# Side-chain changes in a minibinder against a DUF4351 protein

The target was a DUF4351 domain-containing protein from Cyanophyceae.

Target sequence: MTVLLESPWYQQFVKDGILKLMMRMLRGKFGELEPQILETVQRLSPEKLEDLGEELFDFSQVADLVTWLQEHEEATEV

Starting binder sequence: SPVEDLEALIAEVRPKLAEAIDAGRDFRPVLRAYREELRQAARRVVGDEHPEQAELVLHAVMLLFRYFVFQYMNQ

The two are predicted to dock like this:
Amino acid sequence: MTVLLESPWYQQFVKDGILKLMMRMLRGKFGELEPQILETVQRLSPEKLEDLGEELFDFSQVADLVTWLQEHEEATEV
Amino acid sequence: SPVEDLEALIAEVRPKLAEAIDAGRDFRPVLRAYREELRQAARRVVGDEHPEQAELVLHAVMLLFRYFVFQYMNQ
């Protein structure tokens, strides 16, 4: 059991959980989103996904999300 | 156990988030106040050999609280 916690698989498993939470929030707030937007969200680091989760409370429309993603897209490469 | 300690912290934070929302207050200061305690609890769960995994757990827990708030405010 605990051996899995030390592997790259564990890191991806936890990130997949974070992404599922984020996708539920986005679908709840905006409904169905364009695949291009979803792909950009999927590339975000866990830190940026947390930042997005906080900022989401201030968004009024999909355009706010798109603008935010554009500002943070290049920061997600690592 | 470290897992029970983390669970106890999570159980302590959730009603404080709800209380802030019910009072019409910003919930974010609650999260800021507990972030370091939650980080240390996550480190105890993960162990010291992989501090990046503890940070990953912390990010997940913090987002889980925001998901809780989102559900609470939109119900």

All structures and binding outcomes described here were computed predictions, not laboratory measurements.

## 1. R28Y

The change R28Y, in binder helix 2, had a strongly negative predicted effect relative to the starting design. R28 had formed a salt bridge with target D58 and lain against target E54, hydrogen bonding to its backbone. The mutant could not be placed reliably on the target. A rigid, uncharged ring was probably a poor match for this acidic patch.

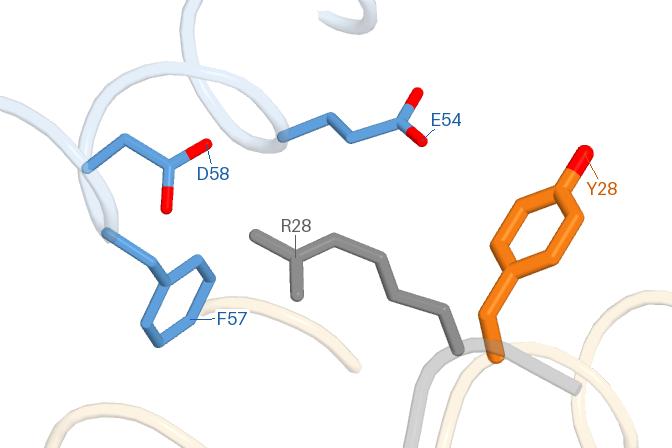
R28Y near target E54, F57 and D58, with the old side chain in gray, the new one in orange and target residues in blue. Dashes in these pictures mark polar contacts in a single prediction; only those that persist from model to model count as bonds in the text.

## 2. R35E

With R35E, also in helix 2, the binder underperformed the starting design in silico by a wide margin. R35 had made a salt bridge with target E50, whereas E35 found no lasting partner. Reversing the charge likely turned an attraction into a repulsion.

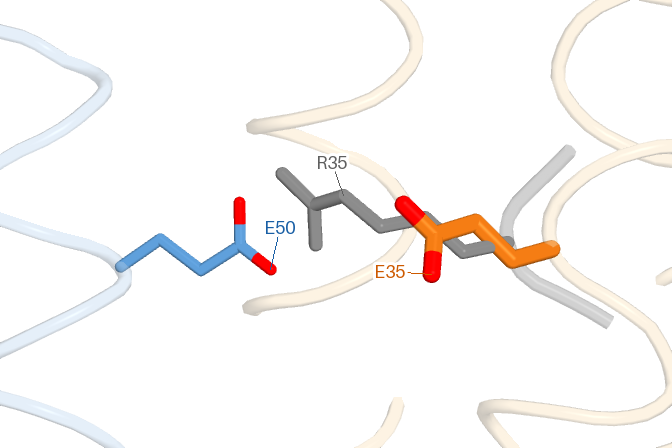
R35E beside target E50.

## 3. R35Q, E49W, A60M and Y67Q

Together, R35Q, E49W, A60M and Y67Q had a large negative predicted effect. In the starting binder, R35 had paired with target E50, A60 had touched target I18, and Y67 had covered target L21, R24 and M25; loop residue E49 had no regular partner. No dependable complex emerged for the mutant, and the damage could not be assigned to any one change.

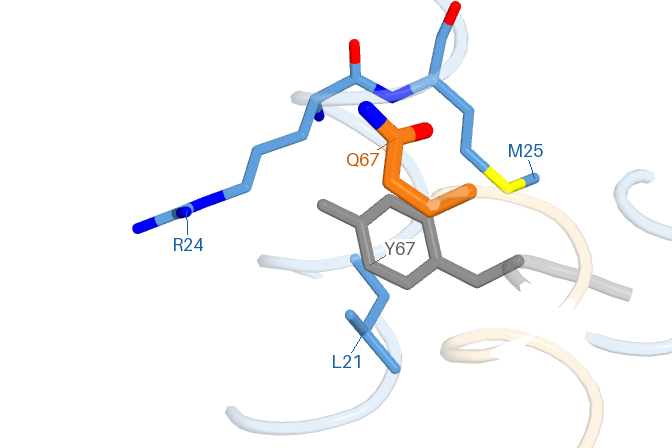
Y67Q with target L21, R24 and M25.

## 4. L63M

The helix 3 mutant L63M outperformed the starting design in silico. Leucine had contacted target I18 and L21; methionine kept both and also reached M22, M25 and L49. Its longer, unbranched side chain apparently fitted further into this hydrophobic patch. Binder R32 also gained a salt bridge with target E54. L63M was carried forward, making this the best design so far.

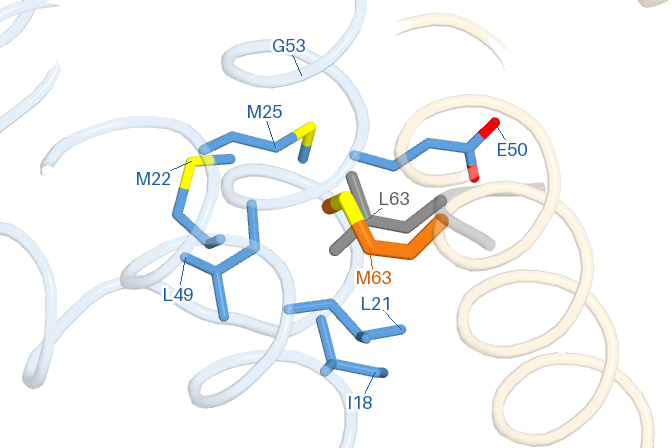
L63M among target I18, L21, M22, M25 and L49.

## 5. Y67I

For Y67I, in helix 3, the predicted effect was strongly negative against the best design so far. Isoleucine still met target L21, R24 and M25, but binder M63 lost target I18 and L21, and binder R28 lost its hydrogen bond to the backbone of target E54. The broad tyrosine ring may have helped seat the helix in a way that a shorter, branched side chain could not.

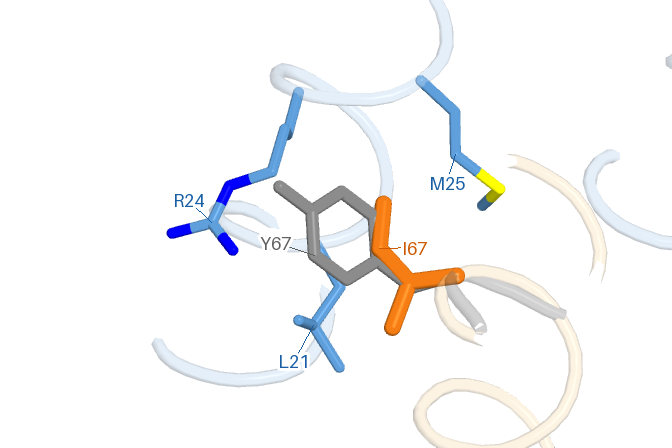
Y67I against target L21, R24 and M25.

## 6. Q53V and M62N

A mutant carrying Q53V and M62N, both in helix 3, underperformed in silico. Binder Q53 had rested on target Y10, while V53 rested on Q11. Binder N62 kept methionine's contact with target E50 and added a hydrogen bond, but binder R66 stopped packing against that glutamate. The new bond seemingly did not make up for the altered packing, although neither change was tested alone.

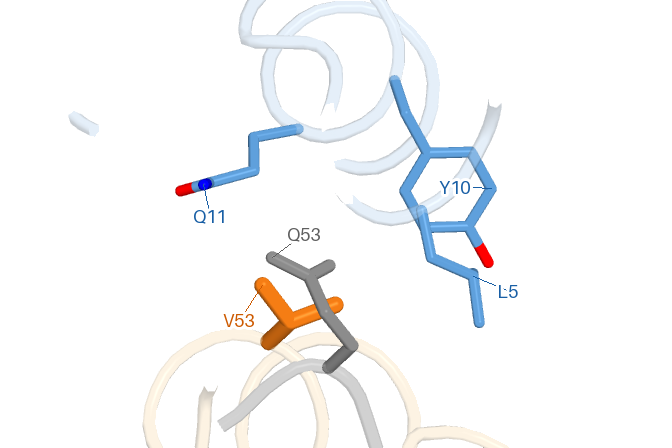
Q53V near target L5, Y10 and Q11.

## 7. F27Y

Adding a hydroxyl group in helix 2 through F27Y had a negative predicted effect. F27 had packed against target F57, whereas Y27 only grazed G53, E54 and F57. Binder R28 lost its hydrogen bond to the target backbone, and binder R66 its packing against target E50 and F57. The polar tip may have been hard to accommodate without disturbing these neighbours.

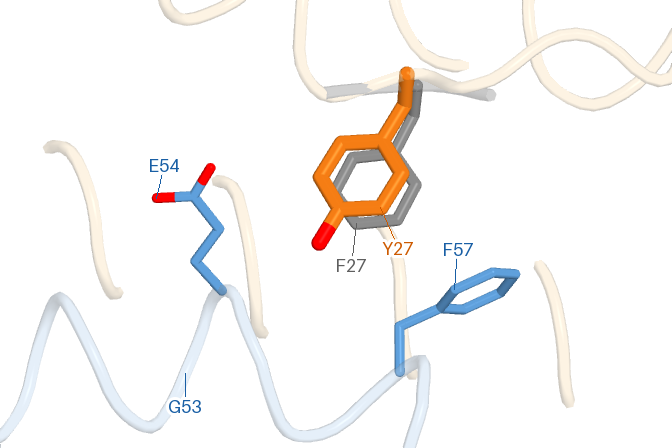
F27Y with target G53, E54 and F57.

## 8. H50R and Y67K

The pair H50R and Y67K greatly underperformed the best design so far in silico. Binder loop residue H50 had touched target E6, but arginine held no stable contact. Binder K67 retained only target L21, giving up R24 and M25, and binder M63 lost target L49. Lysine plausibly suited neither the hydrophobic surface nor the charge of target R24, though H50R may have contributed.

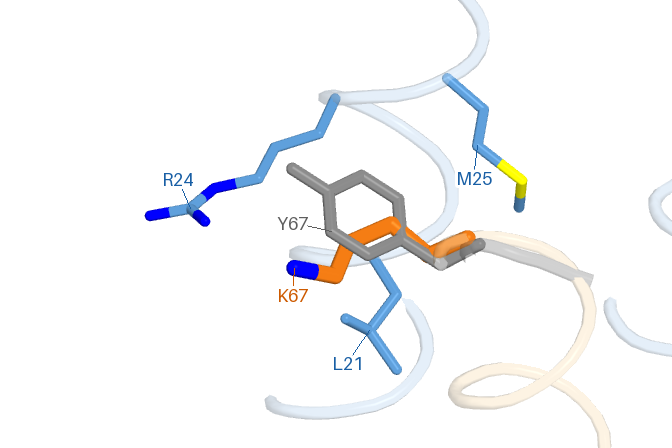
Y67K beside target L21, R24 and M25.

## 9. R35M, E49D, H59L and M63R

The predicted effect of combining R35M, E49D, H59L and M63R was strongly negative. The mutant had no trustworthy binding arrangement, so its contacts were unknown. The changes removed the groups through which binder R35 and H59 had bonded to target E50, and put a charge where binder M63 had sat among hydrophobic residues. Any of these could have mattered; binder position 49 had made no sustained contact.

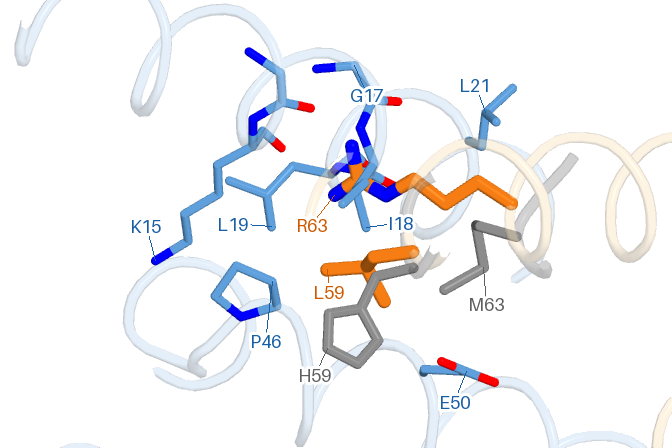
M63R and H59L, laid onto the earlier design's pose, near target I18, L21, P46 and E50.

## 10. V46L

V46L, in helix 2, was neutral in silico. Valine had only brushed target L5, and the longer leucine settled against it. Closer contact at this edge of the interface brought no evident advantage, and the change was not kept.

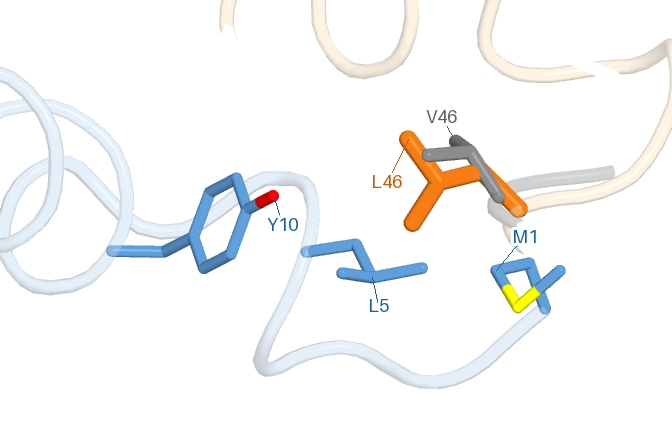
V46L with target M1, L5 and Y10.

## 11. R28G, R35Y, R66Y and V69A

The mutant with R28G, R35Y, R66Y and V69A underperformed severely in silico. The replaced arginines had supplied salt bridges to target E50, E54 and D58, and binder V69 had leaned on target F57. The new complex was too uncertain to interpret. Removing so much positive charge opposite an acidic surface was a likely cause, and glycine may also have loosened helix 2.

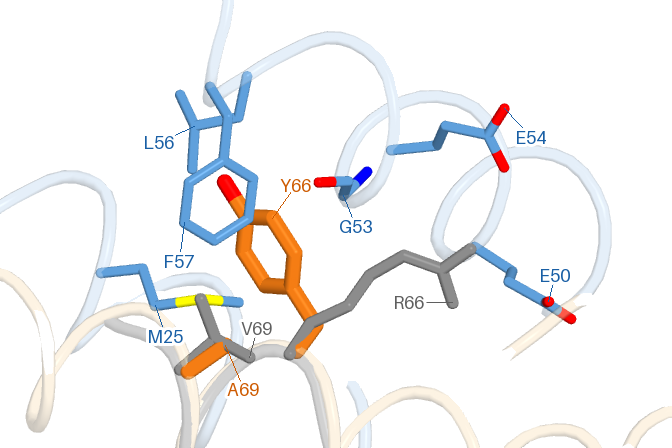
R66Y and V69A, laid onto the earlier design's pose, near target M25, E50, E54 and F57.

## 12. R66N

R66N, in helix 3, had essentially no predicted effect and was not retained. Asparagine gave up the salt bridges to target E50 and E54 but still lay against M25, G53, E54 and F57. The charge here thus seemed dispensable, perhaps because binder R35 and R32 already paired with the same glutamates.

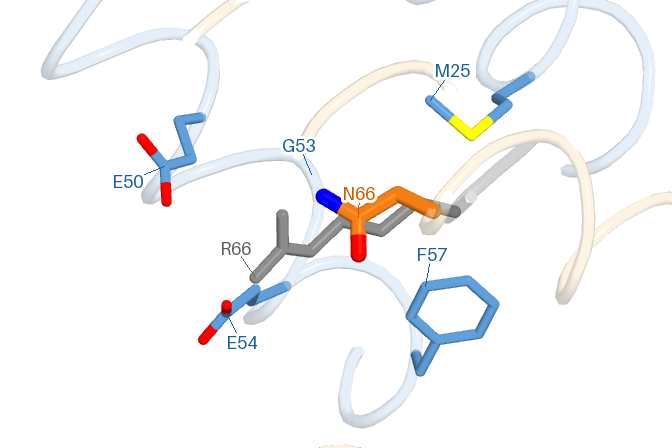
R66N among target M25, E50, G53, E54 and F57.

## 13. D26N and H59S

Introducing D26N with H59S had a negative predicted effect. Binder loop position 26 did not engage the target in either form. In helix 3, S59 preserved histidine's hydrogen bond to target E50 but not its packing against P46 and E47. Binder R66 also lost packing against target E50 and E54, while binder R28 gained a salt bridge to the latter. The pattern suggested that histidine's bulk mattered, without isolating it.

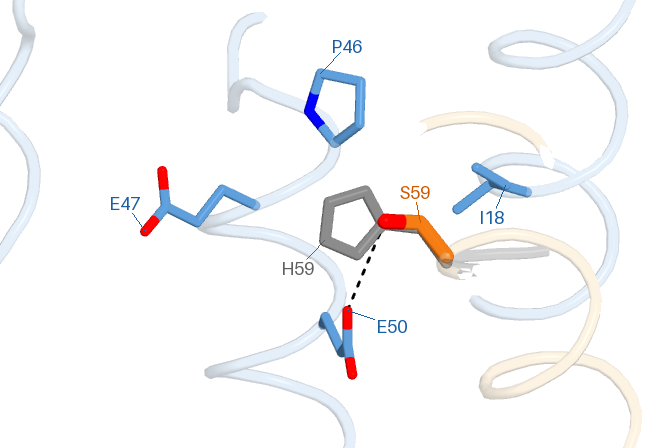
H59S near target I18, P46, E47 and E50.

## 14. E49N and R66Y

E49N and R66Y together outperformed the best design so far in silico. Binder loop position 49 still had no consistent partner. Binder Y66 covered target M25, E50, G53, E54 and F57 as arginine had, without the salt bridges. Elsewhere, binder Q53 lost target Y10 and binder M63 lost target M25.

An uncharged ring may have suited the partly nonpolar surface around target G53, or removing the loop's negative charge may have helped against an acidic target; the contacts did not settle this. Both changes joined L63M in the best design so far.

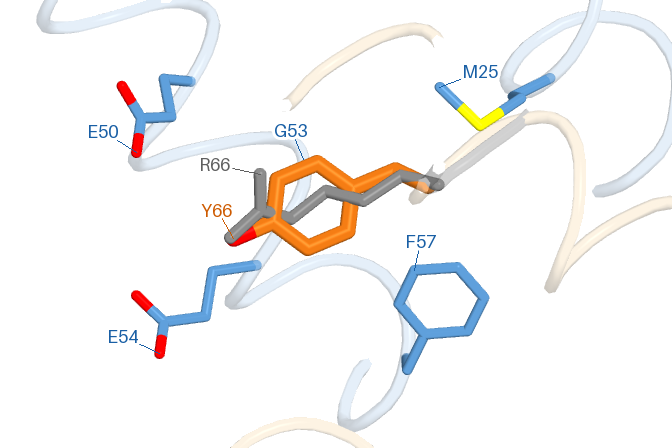
R66Y against target M25, E50, G53, E54 and F57.

## 15. R28N and A60F

The net predicted effect of R28N and A60F was neutral, and neither was kept. Binder N28 lost the bonds to target E54 and D58 and scarcely reached E54. In helix 3, F60 extended alanine's contact with target I18 to V14 and G17, and binder M63 regained target M25. Added hydrophobic packing may have offset the polar losses.

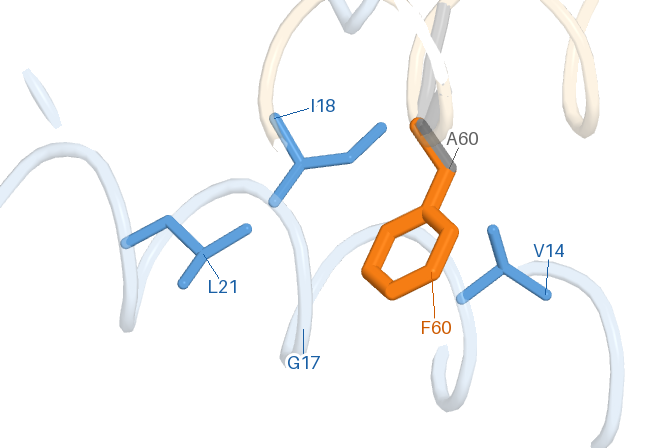
A60F with target V14, G17, I18 and L21.

## 16. V57L

The helix 3 mutant V57L performed on a par with the best design so far in silico. Like valine, leucine only skimmed target Y10. Binder Q53 and L56 did gain packing against that tyrosine, and the Q53 backbone hydrogen bonded to it, but without apparent benefit. The mutant was set aside.

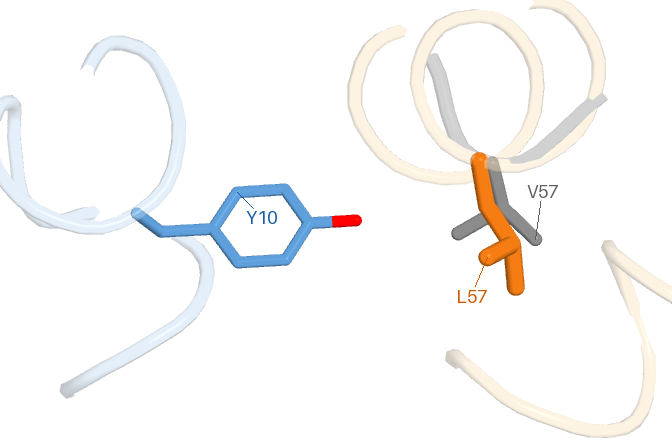
V57L beside target Y10.

## 17. I10K, V57L, A60W and L64Q

With I10K, V57L, A60W and L64Q combined, the predicted effect was positive, and all were carried into the best design so far. Where binder A60 had touched only target I18, tryptophan spread over F13, V14, G17 and I18. Binder Q64 stayed against target L21, and position 10 in helix 1 remained off the interface.

The contacts with target Y10 seen for V57L alone returned, but that change had been neutral by itself. Tryptophan was a plausible contributor, since a glycine such as target G17 leaves room on a helix surface for a large ring. Its share could not be separated from the others.

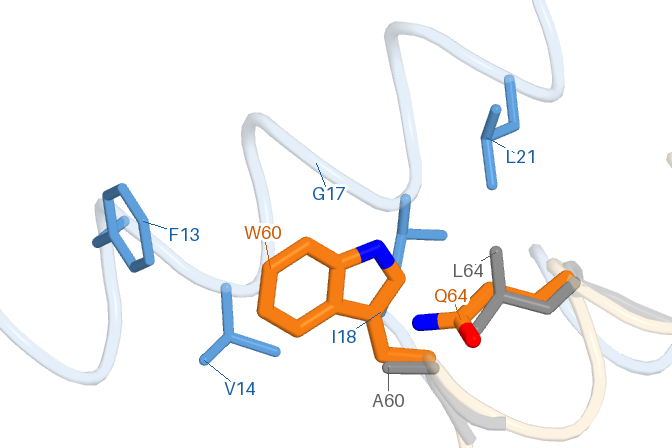
A60W and L64Q near target F13, V14, G17, I18 and L21.

## 18. H50Y and W60L

H50Y with W60L left predicted performance about level, so neither was adopted. Binder H50 had made only glancing contact with target T2 and E6; tyrosine lay against T2, L5 and E6 and hydrogen bonded to E6. Binder L60 kept target V14, G17 and I18 but lost F13. Either a gain and a loss cancelled, or both changes mattered little.

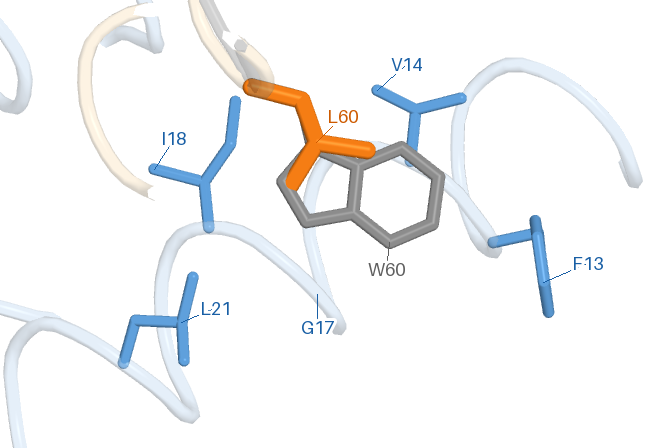
W60L with target F13, V14, G17 and I18.

## 19. Y66L

Y66L made no appreciable difference in silico, and tyrosine stayed. Leucine lost contact with target E50 but still covered M25, G53, E54 and F57, suggesting that this site did not require an aromatic ring.

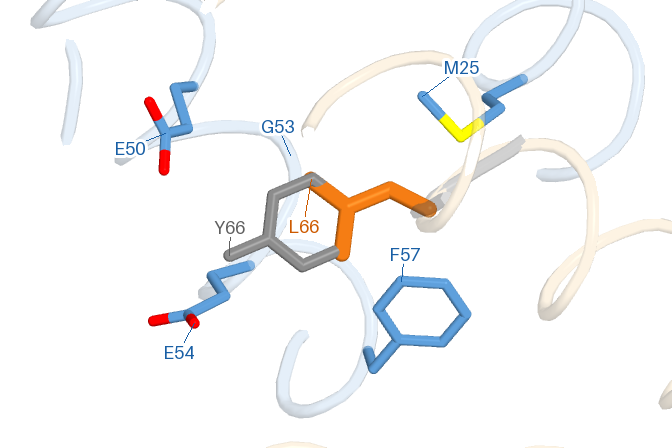
Y66L among target M25, E50, G53, E54 and F57.

## The overall best design

Mutant 17 was the best overall and far outperformed the starting design in silico, with a confidently predicted interface. It carried I10K, E49N, V57L, A60W, L63M, L64Q and R66Y.

Final sequence: SPVEDLEALKAEVRPKLAEAIDAGRDFRPVLRAYREELRQAARRVVGDNHPEQAELLLHWVMMQFYYFVFQYMNQ

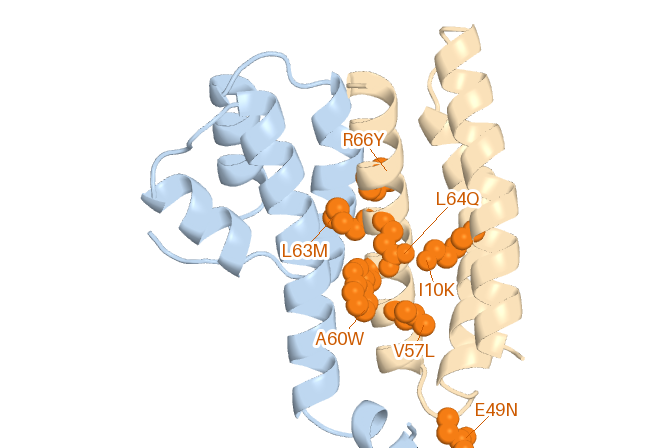
The whole final complex, with the target in pale blue, the binder in pale orange and side chains that differ from the start as orange spheres.

## What this target wants from a binder

The predictions favored a largely hydrophobic face on binder helix 3. Methionine at 63, reaching among target I18, L21, M22 and L49, was the only change that helped on its own. Tyrosine was preferred at binder 67, over target L21, R24 and M25. Binder 60 accepted large nonpolar residues opposite target G17, although these were tested only in combinations. Binder 66 was permissive and appeared to need packing more than charge. Binder L56, F70 and M73 also lined the interface but were never varied.

Around this face, the predictions favored positive or hydrogen-bonding partners for the target's acidic residues: binder R35 and H59 for target E50, and binder R28 and R32 for the patch formed by target E54 and D58. Phenylalanine was preferred at binder 27, against target F57.

On the binder, the predictions disfavored an acid at 35, tyrosine at 27 or 28, and every tested replacement of Y67. Combinations that put a charge at 63, shrank 59 or removed several arginines at once also fared poorly. Extra contact with target L5 or Y10 did not by itself improve predicted binding.